# Mutating a minibinder against bacterial UDP-N-acetylglucosamine kinase

The target is bacterial UDP-N-acetylglucosamine kinase: MNFVLALTGPAGSGKSTIAEKLAKQIDRCVNIDADHIKHMIVSGFFKDDKKAGGWSFSEWGLVGDSIGILVANFHKEGYSIVINGYIDEPAWTNIEKHLNITHKILLLPKLDTVTKRDAGRSEDVRMGEKAVVQHHEYFSMDSFFDDFIKIDTSNHSEKDTVNSVLKLVEGAK

The starting minibinder is: MSKKEEAIERLKELAKQLSGFIALKLVKKGNIEEVIVEEDKENNILFIKFKRKNGKTITLVYLATEEVKEIAKEIVEAAKEL

Structure prediction before any mutation:
Amino acid sequence: MNFVLALTGPAGSGKSTIAEKLAKQIDRCVNIDADHIKHMIVSGFFKDDKKAGGWSFSEWGLVGDSIGILVANFHKEGYSIVINGYIDEPAWTNIEKHLNITHKILLLPKLDTVTKRDAGRSEDVRMGEKAVVQHHEYFSMDSFFDDFIKIDTSNHSEKDTVNSVLKLVEGAK
Amino acid sequence: MSKKEEAIERLKELAKQLSGFIALKLVKKGNIEEVIVEEDKENNILFIKFKRKNGKTITLVYLATEEVKEIAKEIVEAAKEL
């Protein structure tokens, strides 16, 4: 199978870990972490643009084009693709200019689950309760995610989550 | 209170138990036509699908625990009154 999976979710959803474990089980699979591309920008940030998650929409668009070009190159060679990360709608939109995303999955544990997970992180990576709540509301409420299949992972082990995602990308859409 | 209004209030209560904001958002907008529950017993997966009046479906996925299955049954029954 030659799928292109968009795997996203709020901070504390476990998306990066799940993406890595999933991709390792799939023959000829590329896992790309959107944060790795996003953090290549170290200066020259856009000003006076609309912002989300501390990044301008122009920066999100540029990140999306960059990811799209990179993953399309692997996909044309027969690799399945996992694109994991917290990225804004302009980035997802620009990725789709380069290839068709075949599966859209949102890992969406209950709010109190992600809040507790964030509170247990070290101070240097913790988002903080207010930001976690706002982040979770965005993924829960924004209509952009209406066509994402939403997995409530609150009671899943990592293995349960990987199996659920695997069945979704192997089976019917 | 009409039967339809009672069903909406029941669905709001059940939606709070399942998935926080997303299920409650769907119920509050009042654009749900049908709720479908499907189980993949082999893989312990429960699907709760909210078919909207615009023809699109929003799909929620859960681990198929007895608690979630019972709530899902109640959601389907309450949705019949819509």
């Amino acid at each position: 199978m030659n799928f292109v999976l968009a795997l996203t979710g709020p901070a504390g959803s476990g998306k990066s870990t799940i993406a890595e474990k999933l991709a390792k089980q799939i023959d000829r699979c590329v896992n790309i972490d959107a944060d790795h591309i996003k953090h290549m920008i170290v200066s020259g940030f856009f000003k006076d643009d609309k912002k989300a998650g501390g990044w301008s929409f122009s920066e999100w668009g540029l990140v999306g084009d960059s990811i799209g070009i990179l993953v399309a190159n692997f996909h044309k060679e027969g690799y399945s693709i996992v694109i994991n990360g917290y990225i804004d709608e302009p980035a997802w939109t620009n990725i789709e200019k380069h290839l068709n995303i075949t599966h859209k999955i949102l890992l969406l544990p209950k709010l109190d689950t992600v809040t507790k997970r964030d509170a247990g992180r070290s101070e240097d990576v913790r988002m903080g309760e207010k930001a976690v709540v706002q982040h979770h509301e965005y993924f829960s409420m924004d209509s952009f995610f209406d066509d994402f299949i939403k997995i409530d992972t609150s009671n899943h082990s990592e293995k349960d989550t990987v199996n659920s995602v695997l069945k979704l990308v192997e089976g019917a859409k | 209170m009409s039967k339809k209004e009672e069903a909406i209030e029941r669905l709001k209560e059940l939606a709070k138990q399942l998935s926080g904001f997303i299920a409650l958002k769907l119920v509050k907008k009042g654009n749900i036509e049908e709720v479908i529950v499907e189980e993949d017993k082999e893989n312990n997966i429960l699907f709760i699908k909210f078919k909207r009046k615009n023809g699109k479906t929003i799909t929620l996925v859960y681990l198929a625990t007895e608690e979630v299955k019972e709530i899902a049954k109640e959601i389907v029954e309450a949705a019949k009154e819509l």

All structures and binding effects here are computed predictions that only experiments could confirm.

1. The first variant pairs T59I with L63I, both on the binder's third strand. Thr59 rests against the target's Ile149 and shares a backbone hydrogen bond with its Lys150, while Leu63 touches the target's Asn155, His156 and Asp160. The result is a large predicted loss, so the starting sequence remains the working design. Ile59 preserves the threonine's contacts, but Ile63 no longer reaches Asn155. Isoleucine branches closer to the backbone than leucine and may fit that spot poorly, though either mutation could be responsible.

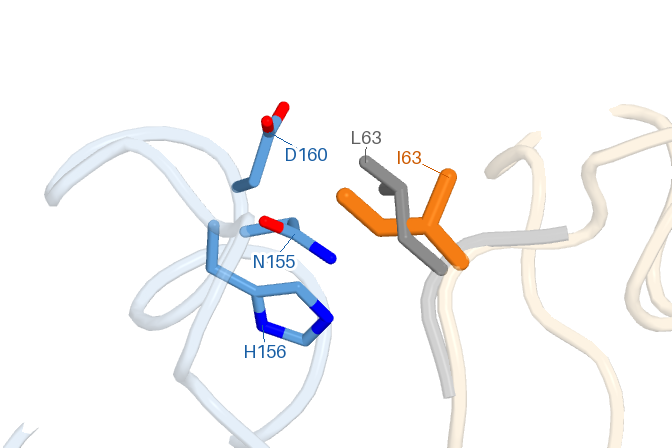
L63I beside the target's Asn155, His156 and Asp160, with the old side chain in gray, the new one in orange and target residues in blue. In every panel, a dashed line is a polar contact in that particular model; the description keeps to bonds found in a majority of the models.

2. I45E changes a second-strand residue lying against the target's Ser164 and Lys167, and Y62F changes a third-strand residue touching its Asp152. This variant is superior by the score and becomes the working design. Glu45 hydrogen-bonds to the target's His156 and Ser164, and Phe62 keeps the Asp152 contact. Elsewhere, the binder's Asp40 and Glu42 engage the target's Lys167 and the Leu18 backbone bonds to its Lys110, while Ile58 and Leu63 each give up a contact. A carboxylate plausibly suits this polar patch better than a hydrocarbon, but the two mutations share the credit.

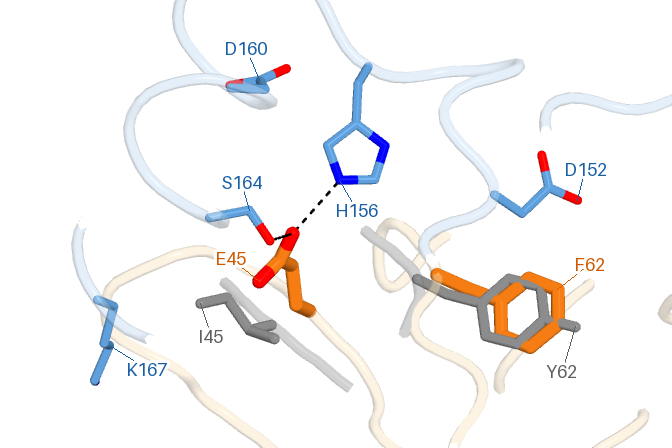
I45E and Y62F with the target's Asp152, His156, Asp160, Ser164 and Lys167.

3. L60Y alters a third-strand residue that leans on the target's Lys150. It brings a predicted gain and joins the working design. Tyr60 touches the same lysine, and its ring may offer a broader surface for that long side chain. On the binder's second helix, Phe21 adds contacts with the target's His136 and Glu137, and Leu24 meets its Met141, although the Leu18 bond and Ile22's contact with Lys150 disappear. Some of the benefit may therefore come from reseating that helix.

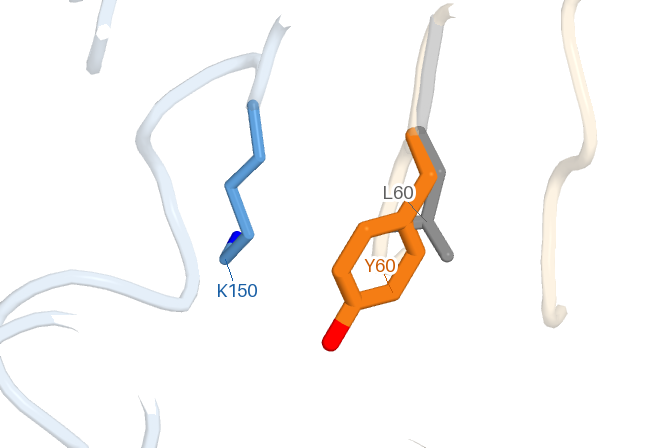
L60Y next to the target's Lys150.

4. K56Q removes a positive charge from the third strand, where Lys56 only grazes the target's Asp147. The score is essentially unchanged, and the working design keeps its lysine. Gln56 brushes the target's Asp146 instead, and neither contact seems close enough to matter much.

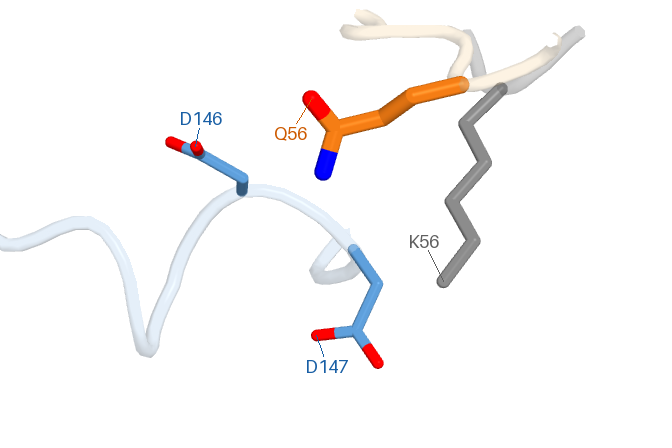
K56Q with the target's Asp146 and Asp147.

5. Q17I falls in the binder's first helix, at a glutamine with no lasting target contact. A predicted loss follows, and the mutation is dropped. Ile17 just skims the target's Lys110. The binder's Phe21 loses the target's His136, Glu137 and Ser140, while Ile22 moves against Ser140 and Met141. The cost is probably indirect, through a shift of the neighbouring helix.

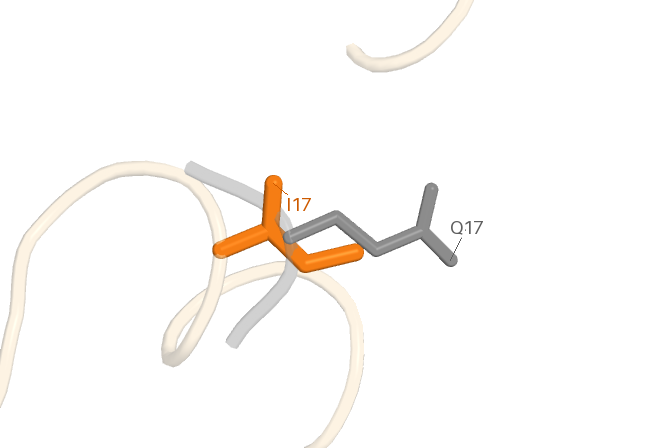
Q17I, with no target residue near enough to draw.

6. Next, L18T is combined with F21M. Leu18, in the first helix, lightly touches the target's Lys110, and Phe21 spreads across its His136, Glu137, Ser140 and Met141. The pair is inferior by the score and is set aside. Thr18 makes only glancing contacts with Lys110 and Asp152, and Met21 retains just Ser140 and Met141. The binder's Leu24 and Asn43 also lose contacts. Thinner coverage of the target helix could explain the result, but the mutations cannot be separated here.

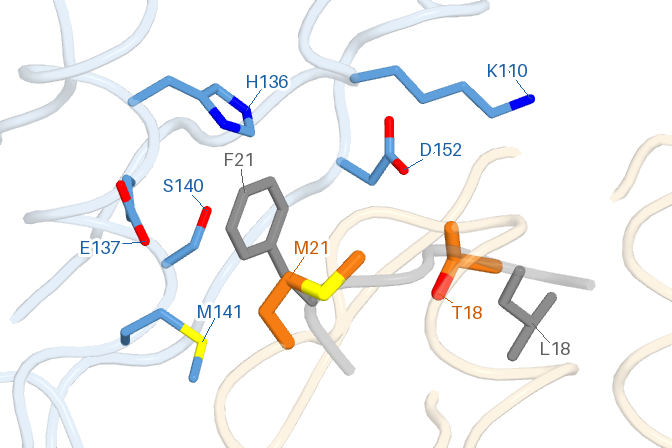
F21M and L18T with the target's Lys110, His136, Glu137, Ser140, Met141 and Asp152.

7. F21M returns, again replacing the ring that lies along the target helix, this time with E42K, which changes a loop glutamate salt-bridged to the target's Lys167. The prediction stays about level, and neither mutation is kept. Met21 holds Glu137, Ser140 and Met141, while Lys42 finds no steady partner. Unless the effects cancel, methionine is tolerated and this salt bridge is dispensable. That casts suspicion on L18T in the previous variant.

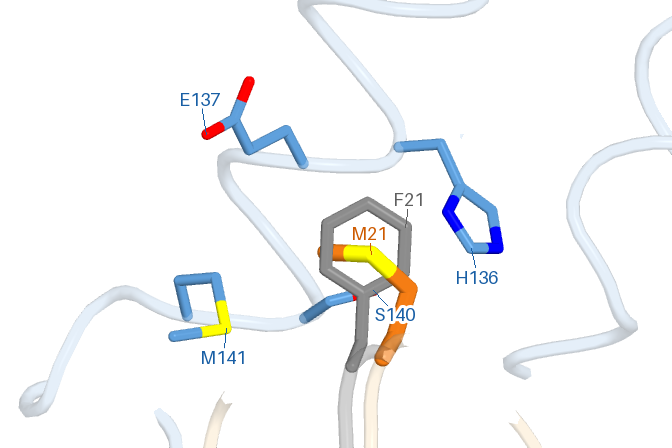
F21M with the target's His136, Glu137, Ser140 and Met141.

8. Y60A swaps the ring resting on the target's Lys150 for a methyl group. This gives a predicted loss, so tyrosine stays. Ala60 hardly reaches the lysine. The binder's Ile58 and Phe21 now contact it, and Phe21 also meets the target's Leu108 while leaving His136, Glu137 and Met141. Tyr60 appears to fill a space that otherwise draws Phe21 away from the target helix.

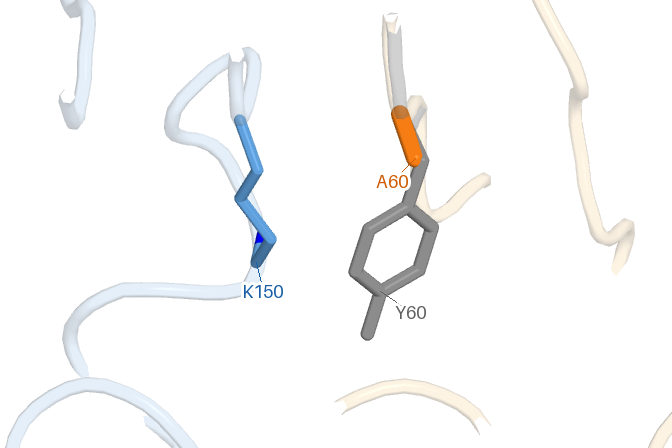
Y60A beside the target's Lys150.

9. E70K reverses a charge in the binder's third helix, where Glu70 has no consistent contact with the target. The score hardly moves, and the working design is unchanged. Lys70 also stays clear of the target, which probably explains why its charge matters so little.

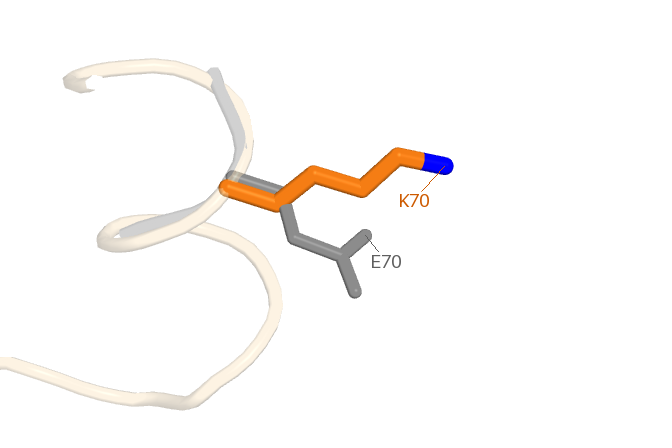
E70K, with no target residue within drawing distance.

10. L18W puts a large ring in place of the first-helix leucine that skims the target's Lys110. By the score it is inferior, and Leu18 remains. Trp18 only brushes Lys110 and Asp152. Meanwhile the binder's Phe21 loses the target's His136, and Lys25 loses its hydrogen bond to the Met141 backbone. Both variants that replace Leu18 loosen second-helix contacts, suggesting that leucine helps position that helix.

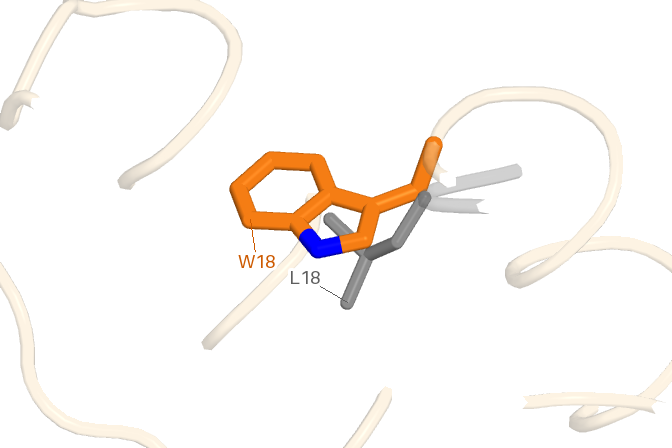
L18W, with no target residue close enough to show.

11. E45P replaces the second-strand glutamate that hydrogen-bonds to the target's His156 and Ser164. The predicted loss is large, and the variant is discarded. Pro45 makes neither bond and only grazes Ser164 and Lys167. The binder's Asn43 lets go of the target's Asn163, although Asn44 gains a backbone bond to Lys167. Proline lacks a backbone NH and restricts the chain, so distortion of the strand likely adds to the cost of the missing bonds.

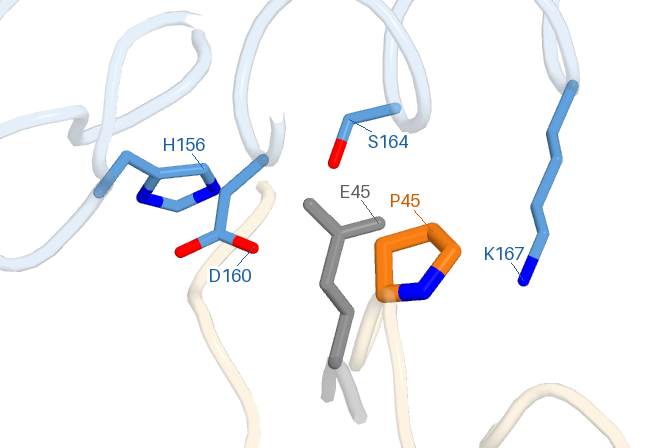
E45P with the target's His156, Asp160, Ser164 and Lys167.

12. K29H changes a second-helix lysine that forms a salt bridge with the target's Asp146. The variant scores about the same and is not carried forward. His29 hydrogen-bonds to that aspartate, apparently an adequate substitute, perhaps because the binder's Lys25 and Arg52 already supply positive charge there.

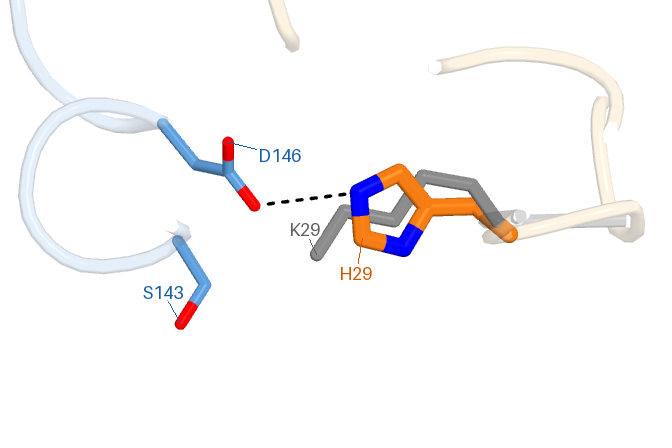
K29H with the target's Ser143 and Asp146.

13. K25T and V61D arrive together. Lys25, in the second helix, bonds to the target's Met141 backbone and pairs with its Asp146. Val61, in the third strand, touches the target's Ile151 and shares backbone bonds with Lys150 and Asp152. The variant is far inferior by the score, so both are dropped. Thr25 loses both of the lysine's interactions. Asp61 keeps the valine's contacts and adds a hydrogen bond to the target's Ser164, but it places a charge against hydrophobic Ile151. The binder's Asp40 also parts from Lys167, and Asn43 loses its bond to Asn163. Either mutation could account for the decline.

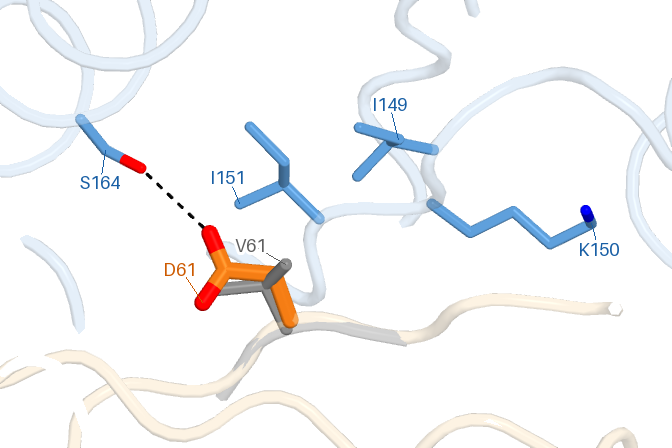
V61D with the target's Ile149, Lys150, Ile151 and Ser164.

14. D40E lengthens a first-strand aspartate salt-bridged to the target's Lys167, while Y60K replaces the tyrosine against its Lys150. The outcome is a large predicted loss, and the working design stands. The variant has no reliably predicted placement on the target, so its contacts cannot be read. Repulsion between Lys60 and the target's Lys150 is plausible, but D40E may also contribute.

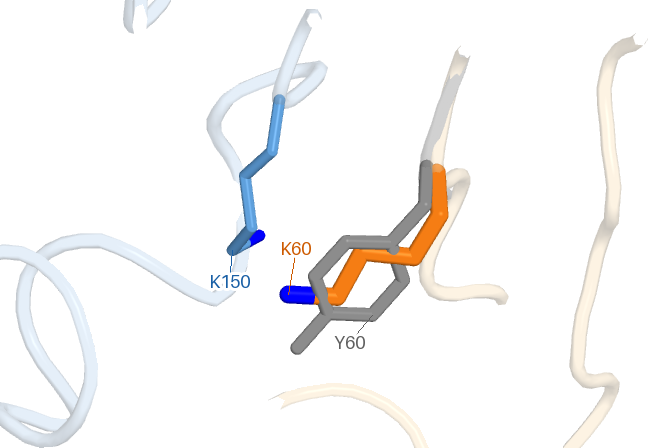
Y60K and the target's Lys150, with the variant overlaid on the earlier design's pose.

15. I58N and Y60W both sit on the third strand, where Ile58 lightly touches the target's Asp146 and Lys150, and Tyr60 lies against Lys150. Together they produce a predicted loss and are not adopted. Asn58 remains peripheral, while Trp60 keeps Lys150 and also reaches the target's Leu108. The contacts alone do not explain this result. Tryptophan may be too bulky, or asparagine may support the strand less well than isoleucine.

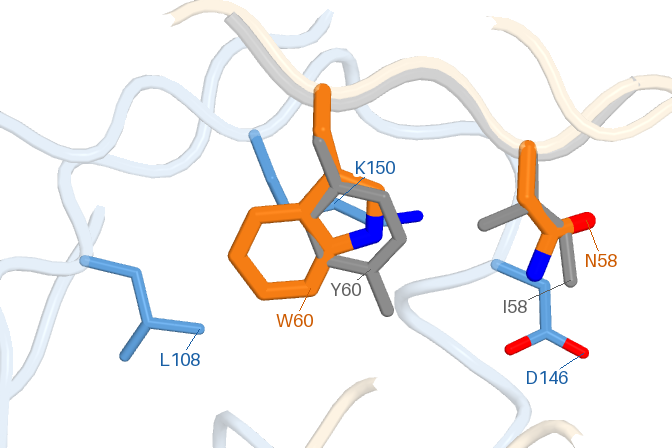
Y60W and I58N with the target's Leu108, Asp146 and Lys150.

16. T57D adds a negative charge to the third strand, where Thr57 just brushes the target's Asp146. There is no clear predicted change, and threonine is retained. Asp57 has the same faint contact, presumably too distant for much repulsion.

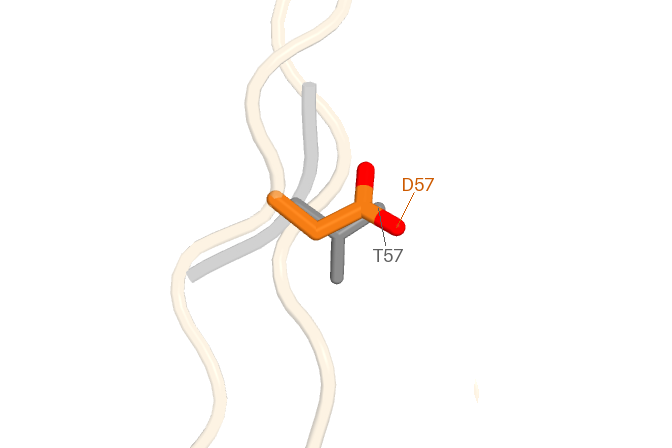
T57D, with no target residue close enough to be drawn.

The best design overall carries I45E, L60Y and Y62F. It is far superior to the start by the score, and its interface is predicted with confidence: MSKKEEAIERLKELAKQLSGFIALKLVKKGNIEEVIVEEDKENNELFIKFKRKNGKTITYVFLATEEVKEIAKEIVEAAKEL

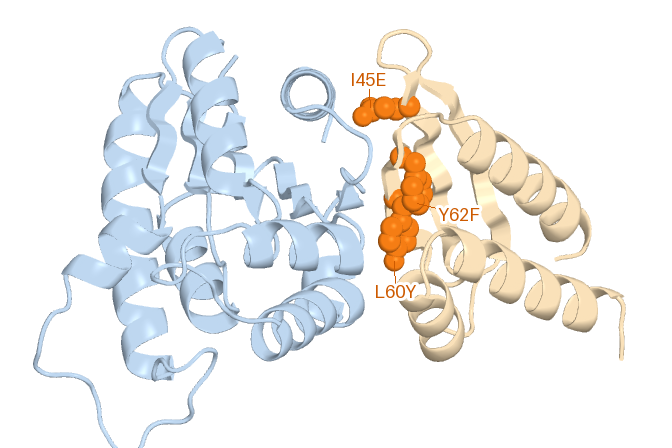
The whole final complex, with the target in pale blue, the binder in pale orange and the side chains that differ from the start as orange spheres.

For this target, the predictions favor a binder strand at positions 59 to 63 that pairs with the backbone of the target's Lys150 and Asp152. The best version has tyrosine at 60 against Lys150, a small hydrophobic valine at 61 against Ile151, and leucine at 63 reaching Asn155. Thr59 and Phe62 complete the strand, though neither is tested alone.

On one side, the predictions favor glutamate at binder position 45 for hydrogen bonds to the target's His156 and Ser164, with Asp40 near its Lys167 and Phe47 against its Leu168. On the other, they favor a sizeable hydrophobic residue at 21 along the target helix from His136 to Met141, with Lys25 and other basic or hydrogen-bonding side chains around the target's Asp146.

The predictions argue against proline at binder position 45, alanine at 60, isoleucine at 17 and tryptophan at 18. Lysine or tryptophan at 60, aspartate at 61 and threonine at 25 are also suspect, although each appears only alongside another mutation. Binder positions 56, 57 and 70 seem tolerant, with little to gain from the changes tried.